Biochemist: One tyrosine stands out at this site, a loop residue met by all three heavy-chain CDRs of the starting antibody Fv. It belongs to our target, sulfite reductase from a Nitrospirota bacterium, possibly just one domain of it.

The target sequence: MDIESIKKEIVALIEESMGKKKLKPGDVFKKIVEIHPGATKDNAKAALRELMDAGTLVYSYKGGSYVEMPPK

The starting design: VH: EVQLLESGGGVVQPGGSLRLSCAASGFSLRSFAMNWVRQAPGRGLEWVSAISSGGSSTYYADSVKGRFTISRDNSKNTLYLQMNSLRAEDTAVYYCAKEEVDFDSDLDNPLIVYWGQGTLVTVSS VL: DIVMTQSPLSLPVTPGEPASISCRSSQSLVDSNGHTYLDWYLQKPGQSPQLLIYLASERFSGVPDRFSGSGSGTDFTLKISRVEAEDVGVYYCMQSLNDIYTFGQGTRLEIK

A model of the two together, with the target as the first chain:
Amino acid sequence: MDIESIKKEIVALIEESMGKKKLKPGDVFKKIVEIHPGATKDNAKAALRELMDAGTLVYSYKGGSYVEMPPK
Amino acid sequence: EVQLLESGGGVVQPGGSLRLSCAASGFSLRSFAMNWVRQAPGRGLEWVSAISSGGSSTYYADSVKGRFTISRDNSKNTLYLQMNSLRAEDTAVYYCAKEEVDFDSDLDNPLIVYWGQGTLVTVSS
Amino acid sequence: DIVMTQSPLSLPVTPGEPASISCRSSQSLVDSNGHTYLDWYLQKPGQSPQLLIYLASERFSGVPDRFSGSGSGTDFTLKISRVEAEDVGVYYCMQSLNDIYTFGQGTRLEIK
């Protein structure tokens, strides 16, 4: 399974959601499993962990743990 | 691996100032909310302050509000606590602490999971 | 601020026996979704605190199943089914319902 492909899909999902709806980590895992062939919750979790630890995506603190693009 | 290293503690007179630093490694600070928690010698834990991942929201315990300022420099991967108008009751070990989400729980709530080793601040005349 | 009150403050136990620590909040820790924002920490001698239980009853990863949390609203309990020597330290409850977090005073668990 290609974790880099899953990471790209997660970033695209979050970019599209900005200003429209807020996604928690569980929402991200569910959606990625639905749309990405061969994705599982486990490899979606690993991909999101790498993105968060790298600073590519950030948590929104206010109003919950929403996953967002970094502020400009 | 996630590491948090506090520095900047020392001995200061009442009314003085200190700036604490927390150097983060193993992760990018900008993704996470961060906290300061203190513990007076022989006493319990006291939450002091938090800052959102973007830095736009800051929060303080009533005991320090107006005297302490939390900030972050994401380019240096460092968290700060500016402490002004220090009092004897501010004497404590100050811990830097990172929030995390437990992906295995499906509840997606932030938790304070990773702590530094602390830096001692002594306010004494 | 939400005041967190623990009892007992000192808890001597015999190894292999159960232990129970109480925590009470000055207001309900339940949010509109029914989640209860009460966490438990252990600080072993000479160490930084470590998370044991979150959301009143969820064990954090790697925490032994002899630790369990229960309660809702304002009254919470941490139980250790069979105390081991490595469980010595100070236990804290903490509320995280809103943006201002508060700890209980701590309960020192010691082997007698």

Structural biologist: That is target Tyr59, with numbering running sequentially along each chain rather than following an antibody scheme. The site spans its loop and neighbouring helices. All the structures and binding effects we discuss are computed, and none is measured.

Biochemist: What happens with heavy-chain phenylalanine 103 to leucine, in CDR-H3?

Structural biologist: The modelled interface deteriorates. Phenylalanine nestles among target Pro25, Phe29, Lys45, Leu48 and Arg49. Leucine keeps a backbone hydrogen bond to Lys45, but its side chain reaches only Pro25 and Phe29, so it is probably too small for this hollow. The starting design remains the current lead.

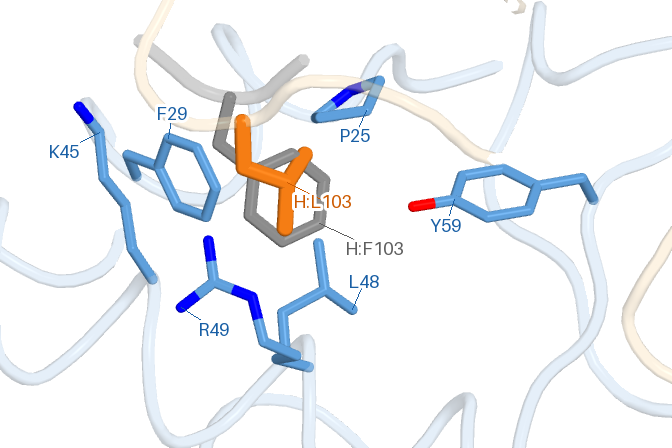
Heavy-chain phenylalanine 103 to leucine near target Pro25, Phe29 and Leu48, with the old side chain gray, the new one orange and target residues blue. Each close-up shows one of several predicted models, with close polar atoms joined by dashes; the discussion ignores those that don't recur across predictions.

Biochemist: And heavy-chain glycine 55 to glutamate, in CDR-H2?

Structural biologist: It comes out behind in the prediction. Glycine has no lasting contact with the target, and glutamate merely grazes target Pro71, finding no partner for its charge. The contacts offer little explanation beyond that.

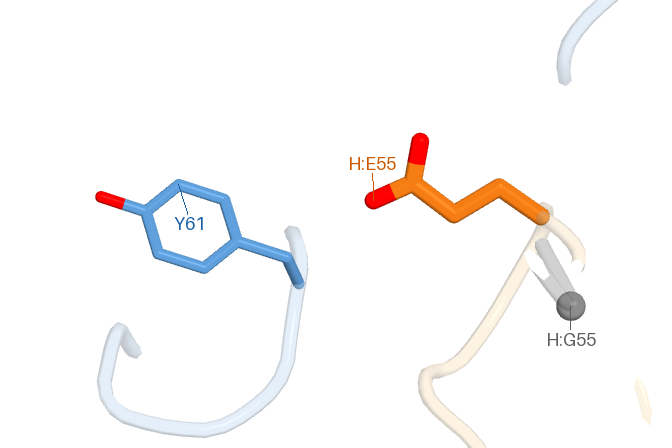
Heavy-chain glycine 55 to glutamate, with target Tyr61.

Biochemist: How does heavy-chain phenylalanine 32 to tyrosine fare, in CDR-H1?

Structural biologist: The predicted effect is negative. Both rings lie against target Met52 and Tyr59, and tyrosine replaces packing against target Asp53 with a hydrogen bond. That looks reasonable chemically, so the contacts leave the loss unexplained.

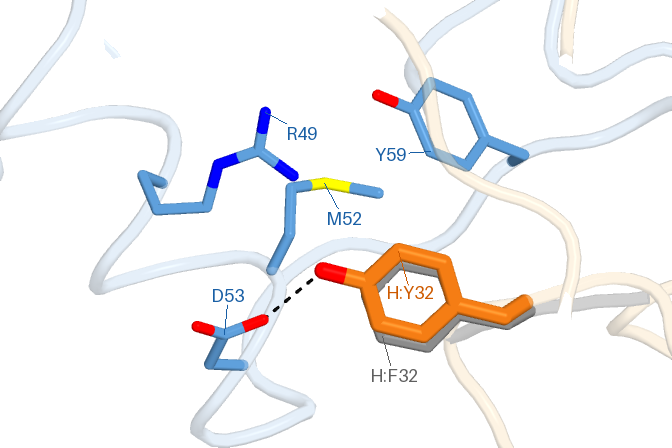
Heavy-chain phenylalanine 32 to tyrosine, with target Met52, Asp53 and Tyr59.

Biochemist: Next door, what about heavy-chain serine 31 to tryptophan?

Structural biologist: That design falls far behind in the prediction. Serine hydrogen-bonds to the backbone of target Met52 and Leu57, sits against Met52 and Val58, and pairs its own backbone with target Tyr59. With tryptophan, the antibody cannot be placed reliably. I infer that this snug spot needs a small hydrogen-bond donor.

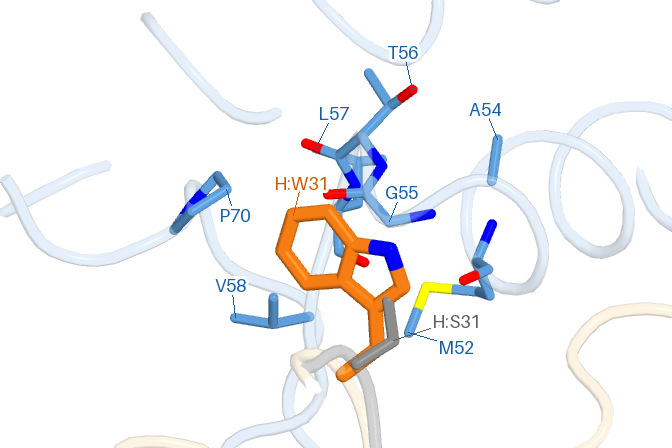
Heavy-chain serine 31 to tryptophan, laid onto the earlier design's pose, with target Met52, Leu57 and Val58.

Biochemist: Suppose we combine heavy-chain serine 31 to proline, alanine 33 to lysine and serine 53 to methionine with light-chain aspartate 99 to arginine.

Structural biologist: The predicted effect is strongly negative, and no trustworthy binding arrangement emerges. Proline lacks both the hydroxyl and the backbone NH of Ser31. Heavy-chain Ala33 originally rests against target Tyr61, and heavy-chain Ser53 bonds to the backbone of target Tyr59, so larger residues may crowd both spots. Light-chain Asp99 has no regular partner on the target. The blame cannot be assigned to one swap.

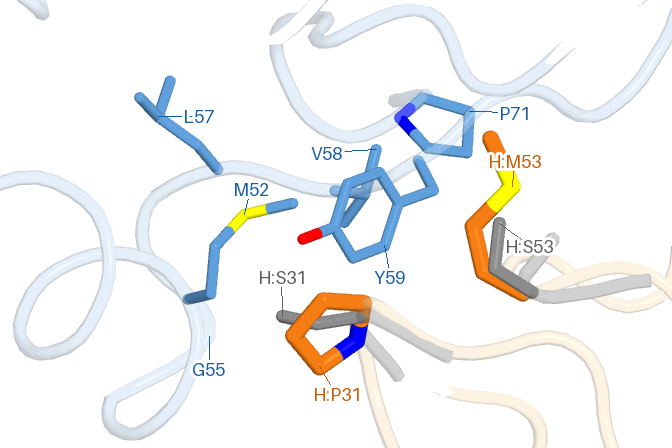
Heavy-chain serine 31 to proline and serine 53 to methionine, with target Met52, Val58 and Tyr59.

Biochemist: What does heavy-chain tyrosine 59 to glycine do, in CDR-H2?

Structural biologist: The modelled interface deteriorates sharply. This antibody tyrosine leans against target Tyr61, and glycine leaves nothing to make that contact. The ring probably supplies useful cover for the target loop, and glycine may also loosen the antibody's own backbone.

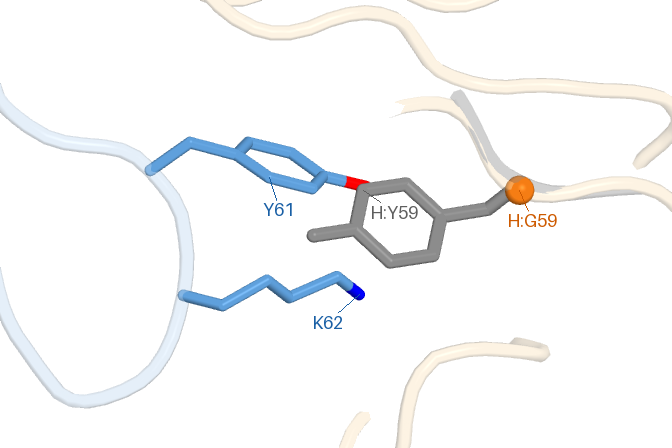
Heavy-chain tyrosine 59 to glycine, with target Tyr61 and Lys62.

Biochemist: Back in CDR-H3, how about heavy-chain valine 101 to leucine?

Structural biologist: It comes out well behind in the prediction. Leucine still touches target Tyr59 and adds Pro25, but the backbone hydrogen bond to target Arg49 disappears. Heavy-chain Asp104 also loses its salt bridge to target Lys45, while Asp106 gains one to target Lys41. The longer side chain seems to shift the loop.

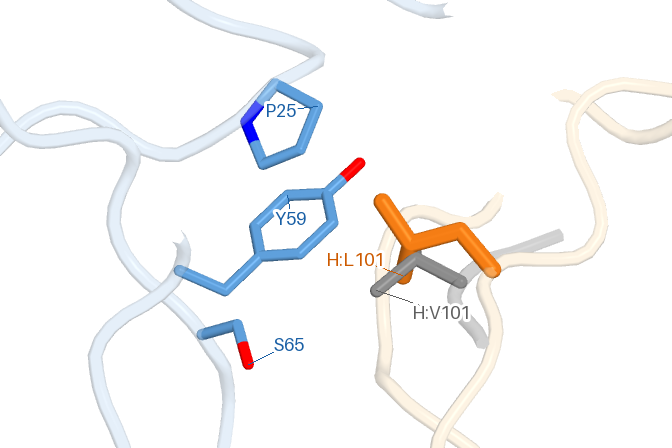
Heavy-chain valine 101 to leucine, with target Pro25, Tyr59 and Ser65.

Biochemist: And heavy-chain serine 31 to leucine?

Structural biologist: The predicted effect is heavily negative, with no dependable placement on the target. Leucine is smaller than tryptophan, yet still much bulkier than serine, and its side chain cannot hydrogen-bond to the backbone of target Met52 or Leu57.

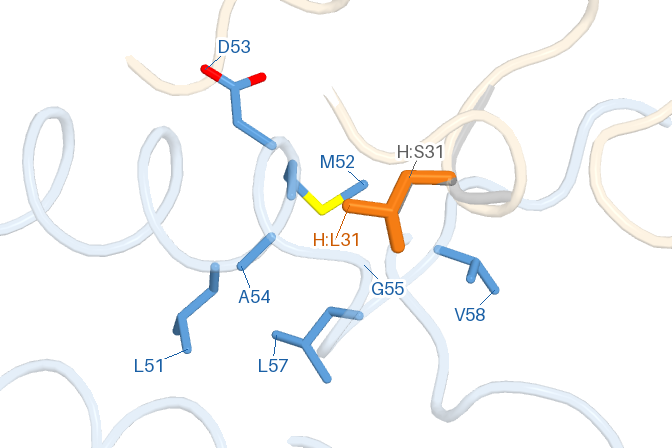
Heavy-chain serine 31 to leucine, laid onto the earlier design's pose, with target Met52, Leu57 and Val58.

Biochemist: What about heavy-chain serine 31 to aspartate?

Structural biologist: Again the modelled interface deteriorates severely, and the pose is uncertain. Serine's hydroxyl can donate hydrogen bonds to backbone carbonyls, whereas a charged aspartate only accepts them and would face those oxygens unfavorably. Being fairly small and polar is apparently not enough.

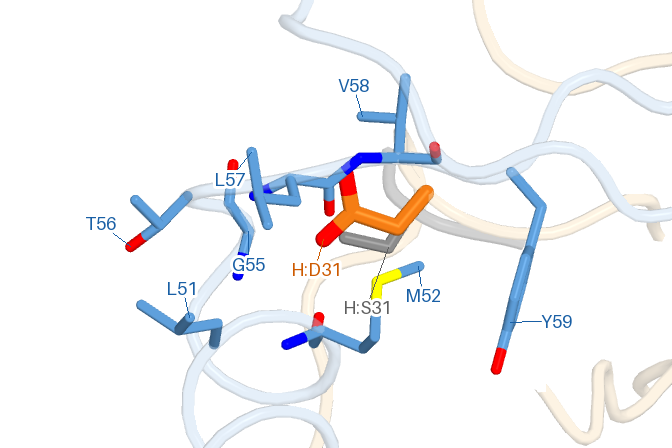
Heavy-chain serine 31 to aspartate, laid onto the earlier design's pose, with target Met52, Leu57 and Tyr59.

Biochemist: Where does heavy-chain aspartate 108 to phenylalanine, in CDR-H3, leave us?

Structural biologist: Far behind in the prediction. Aspartate lies against target Lys24 and Pro25 and hydrogen-bonds to the backbone of Gly26. Phenylalanine gives up that bond and the Lys24 contact, and reaches target Phe29, which heavy-chain Phe103 stops touching. The new ring may be competing with the existing one.

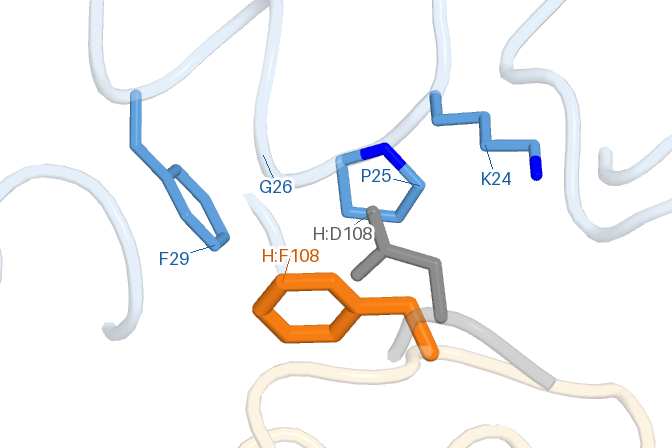
Heavy-chain aspartate 108 to phenylalanine, with target Lys24, Pro25, Gly26 and Phe29.

Biochemist: And heavy-chain arginine 30 to isoleucine, in CDR-H1?

Structural biologist: The predicted effect is strongly negative. Arginine hydrogen-bonds to the backbone of target Gly55 and extends to Pro70, whereas isoleucine only rests against Gly55. Farther away, heavy-chain Asp108 loses its hold on target Pro25 and Gly26. These losses plausibly matter when nothing offsets them. The current lead is still the starting design.

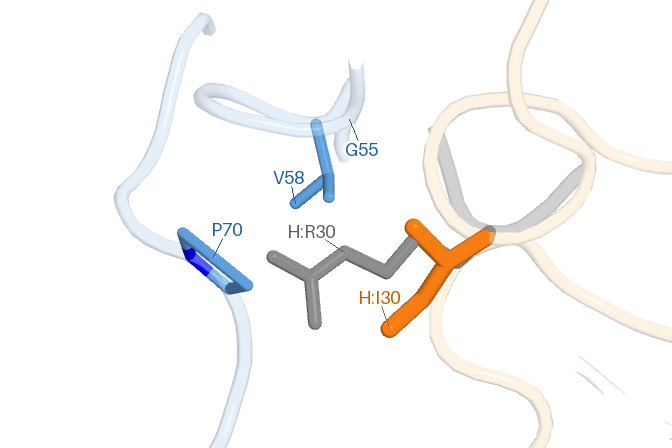
Heavy-chain arginine 30 to isoleucine, with target Gly55, Val58 and Pro70.

Biochemist: Now take four heavy-chain swaps together: arginine 30 to isoleucine, phenylalanine 32 to tyrosine, glycine 55 to glutamate and proline 110 to glutamine.

Structural biologist: The modelled interface improves, and this design becomes the current lead, with all four carried forward. Ile30 now lies against target Val58, Tyr32 hydrogen-bonds to target Asp53, and Glu55 skims target Pro71. In CDR-H3, Pro110 only brushes target Ser65, but Gln110 hydrogen-bonds to the backbone of target Gly64. Heavy-chain Asp108 loses contacts with target Pro25, Gly26 and Ser65 in this model.

The first three swaps each lose alone, so glutamine is a tempting explanation. It never appears alone, however, and the gain may depend on the combination.

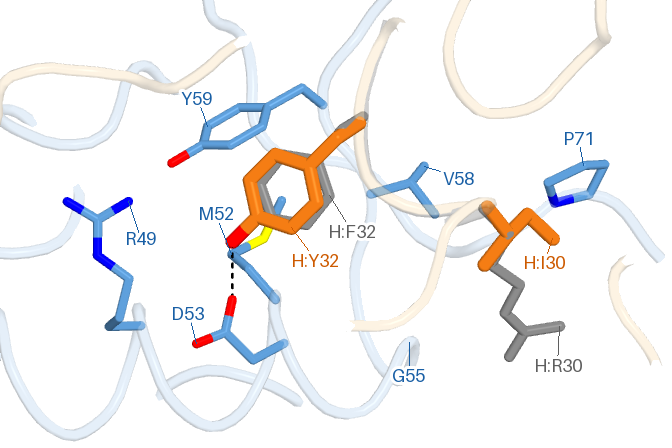
Heavy-chain phenylalanine 32 to tyrosine and arginine 30 to isoleucine, with target Met52, Asp53, Val58 and Tyr59.

Biochemist: What comes of light-chain tyrosine 101 to aspartate, in CDR-L3?

Structural biologist: It comes out ahead in the prediction. Tyrosine hardly reaches target Lys62, while aspartate forms a salt bridge with it. The heavy chain joins in, with a salt bridge from Glu99, a hydrogen bond from Asn35 and packing from framework Trp47. The swap appears to complete an acidic pocket for that lysine, and it stays in the current lead.

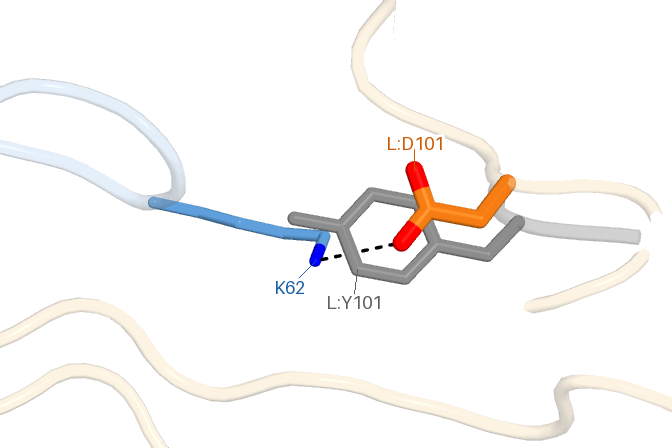
Light-chain tyrosine 101 to aspartate, with target Lys62.

Biochemist: In the same loop, what about light-chain asparagine 98 to threonine?

Structural biologist: The predicted effect is negative. Neither residue engages the target consistently, so the contacts do not account for it. The current lead keeps its asparagine.

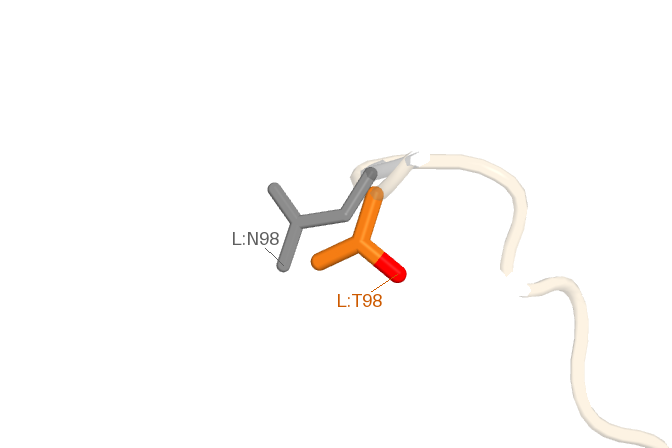
Light-chain asparagine 98 to threonine, with no target residue close enough to be drawn.

Biochemist: Consider heavy-chain serine 28 to threonine, asparagine 35 to threonine, aspartate 104 to histidine and aspartate 108 to tyrosine.

Structural biologist: The modelled interface deteriorates badly, leaving no credible pose. In the current lead, Ser28 pairs backbones with target Asp53, Asn35 bonds to target Lys62, and Asp104 forms a salt bridge with target Lys45. Asp108 is again modelled against target Pro25 and Gly26. Removing two acids near target lysines could be costly, but no swap is isolated here.

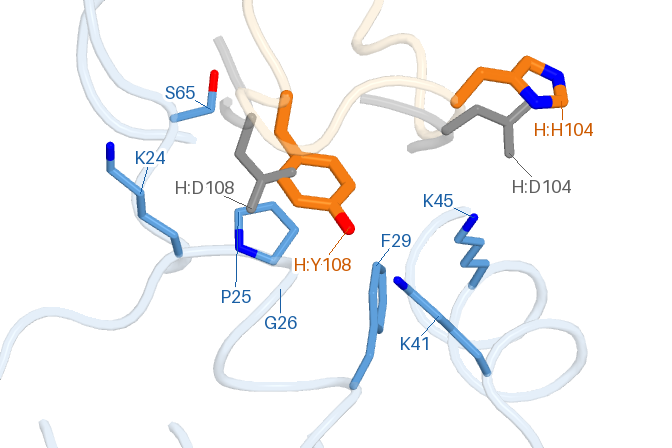
Heavy-chain aspartate 108 to tyrosine and aspartate 104 to histidine, with target Lys24, Gly26 and Lys45.

Biochemist: How about heavy-chain phenylalanine 27 to tyrosine, serine 28 to glycine and glutamate 100 to glycine, plus light-chain aspartate 101 to serine?

Structural biologist: That design ends up far behind in the prediction. Positions 27 and 28 keep their contacts with target Asp53, but Gly100 loses the salt bridge to target Arg49, and light-chain Ser101 loses the one to target Lys62. Heavy-chain Asn35 and Trp47 also release that lysine. The missing charge pairs are likely contributors, though their shares cannot be separated.

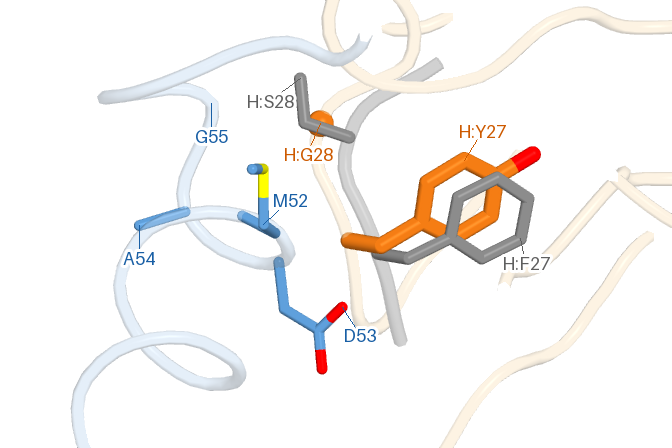
Heavy-chain serine 28 to glycine and phenylalanine 27 to tyrosine, with target Met52, Asp53 and Ala54.

Biochemist: And heavy-chain serine 31 to threonine, tyrosine 59 to leucine, glutamate 100 to proline and leucine 107 to methionine?

Structural biologist: The predicted effect is strongly negative, and the antibody's position becomes uncertain. Threonine keeps a hydroxyl but adds a methyl in the snug Ser31 spot. Leucine replaces a ring that now rests against target Lys62, and proline removes the acid paired with target Arg49. Leu107 has no persistent target contact. With these swaps combined, threonine's own effect remains unknown.

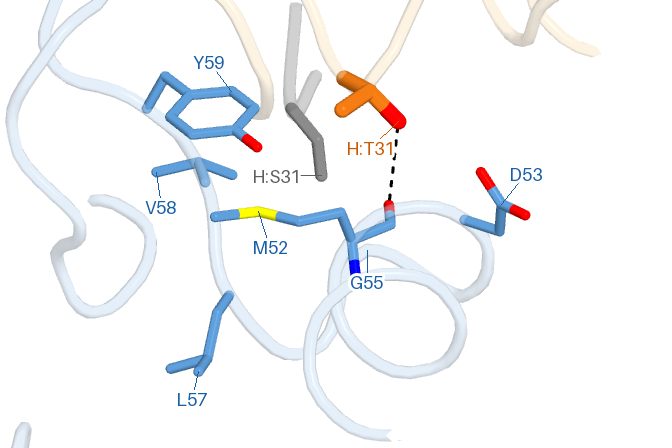
Heavy-chain serine 31 to threonine, with target Met52, Leu57, Val58 and Tyr59.

Biochemist: Which design is best overall?

Structural biologist: The one carrying heavy-chain Ile30, Tyr32, Glu55 and Gln110 with light-chain Asp101. It comes out far ahead of the start in the prediction, with a confidently modelled interface.

Its sequence: VH: EVQLLESGGGVVQPGGSLRLSCAASGFSLISYAMNWVRQAPGRGLEWVSAISSGESSTYYADSVKGRFTISRDNSKNTLYLQMNSLRAEDTAVYYCAKEEVDFDSDLDNQLIVYWGQGTLVTVSS VL: DIVMTQSPLSLPVTPGEPASISCRSSQSLVDSNGHTYLDWYLQKPGQSPQLLIYLASERFSGVPDRFSGSGSGTDFTLKISRVEAEDVGVYYCMQSLNDIDTFGQGTRLEIK

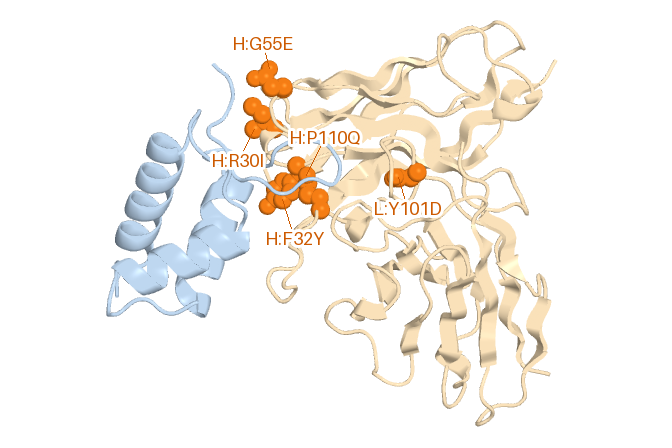
The whole final complex, with the target pale blue, the binder pale orange and side chains that differ from the start as orange spheres.

Biochemist: So what does this target want from a binder?

Structural biologist: The predictions favor a small hydroxyl, serine, at heavy-chain 31, against the target backbone around Met52 and Leu57. They favor phenylalanine at heavy-chain 103 for the hollow by target Phe29, compact valine at 101 and tyrosine at 59.

They also favor acids facing the target's basic residues: light-chain Asp101 and heavy-chain Glu99 at Lys62, heavy-chain Glu100 at Arg49 and heavy-chain Asp104 at Lys45. Of those, only light-chain Asp101 has a single swap behind it. Heavy-chain Gln110 hydrogen-bonds to the backbone of target Tyr61, Gly63 and Gly64 in the final model, but is supported only together with Ile30, Tyr32 and Glu55.

The predictions disfavor bulk or negative charge at heavy-chain 31, a ring in place of Asp108, a longer side chain at heavy-chain 101, and trimming the aromatics at heavy-chain 59 and 103.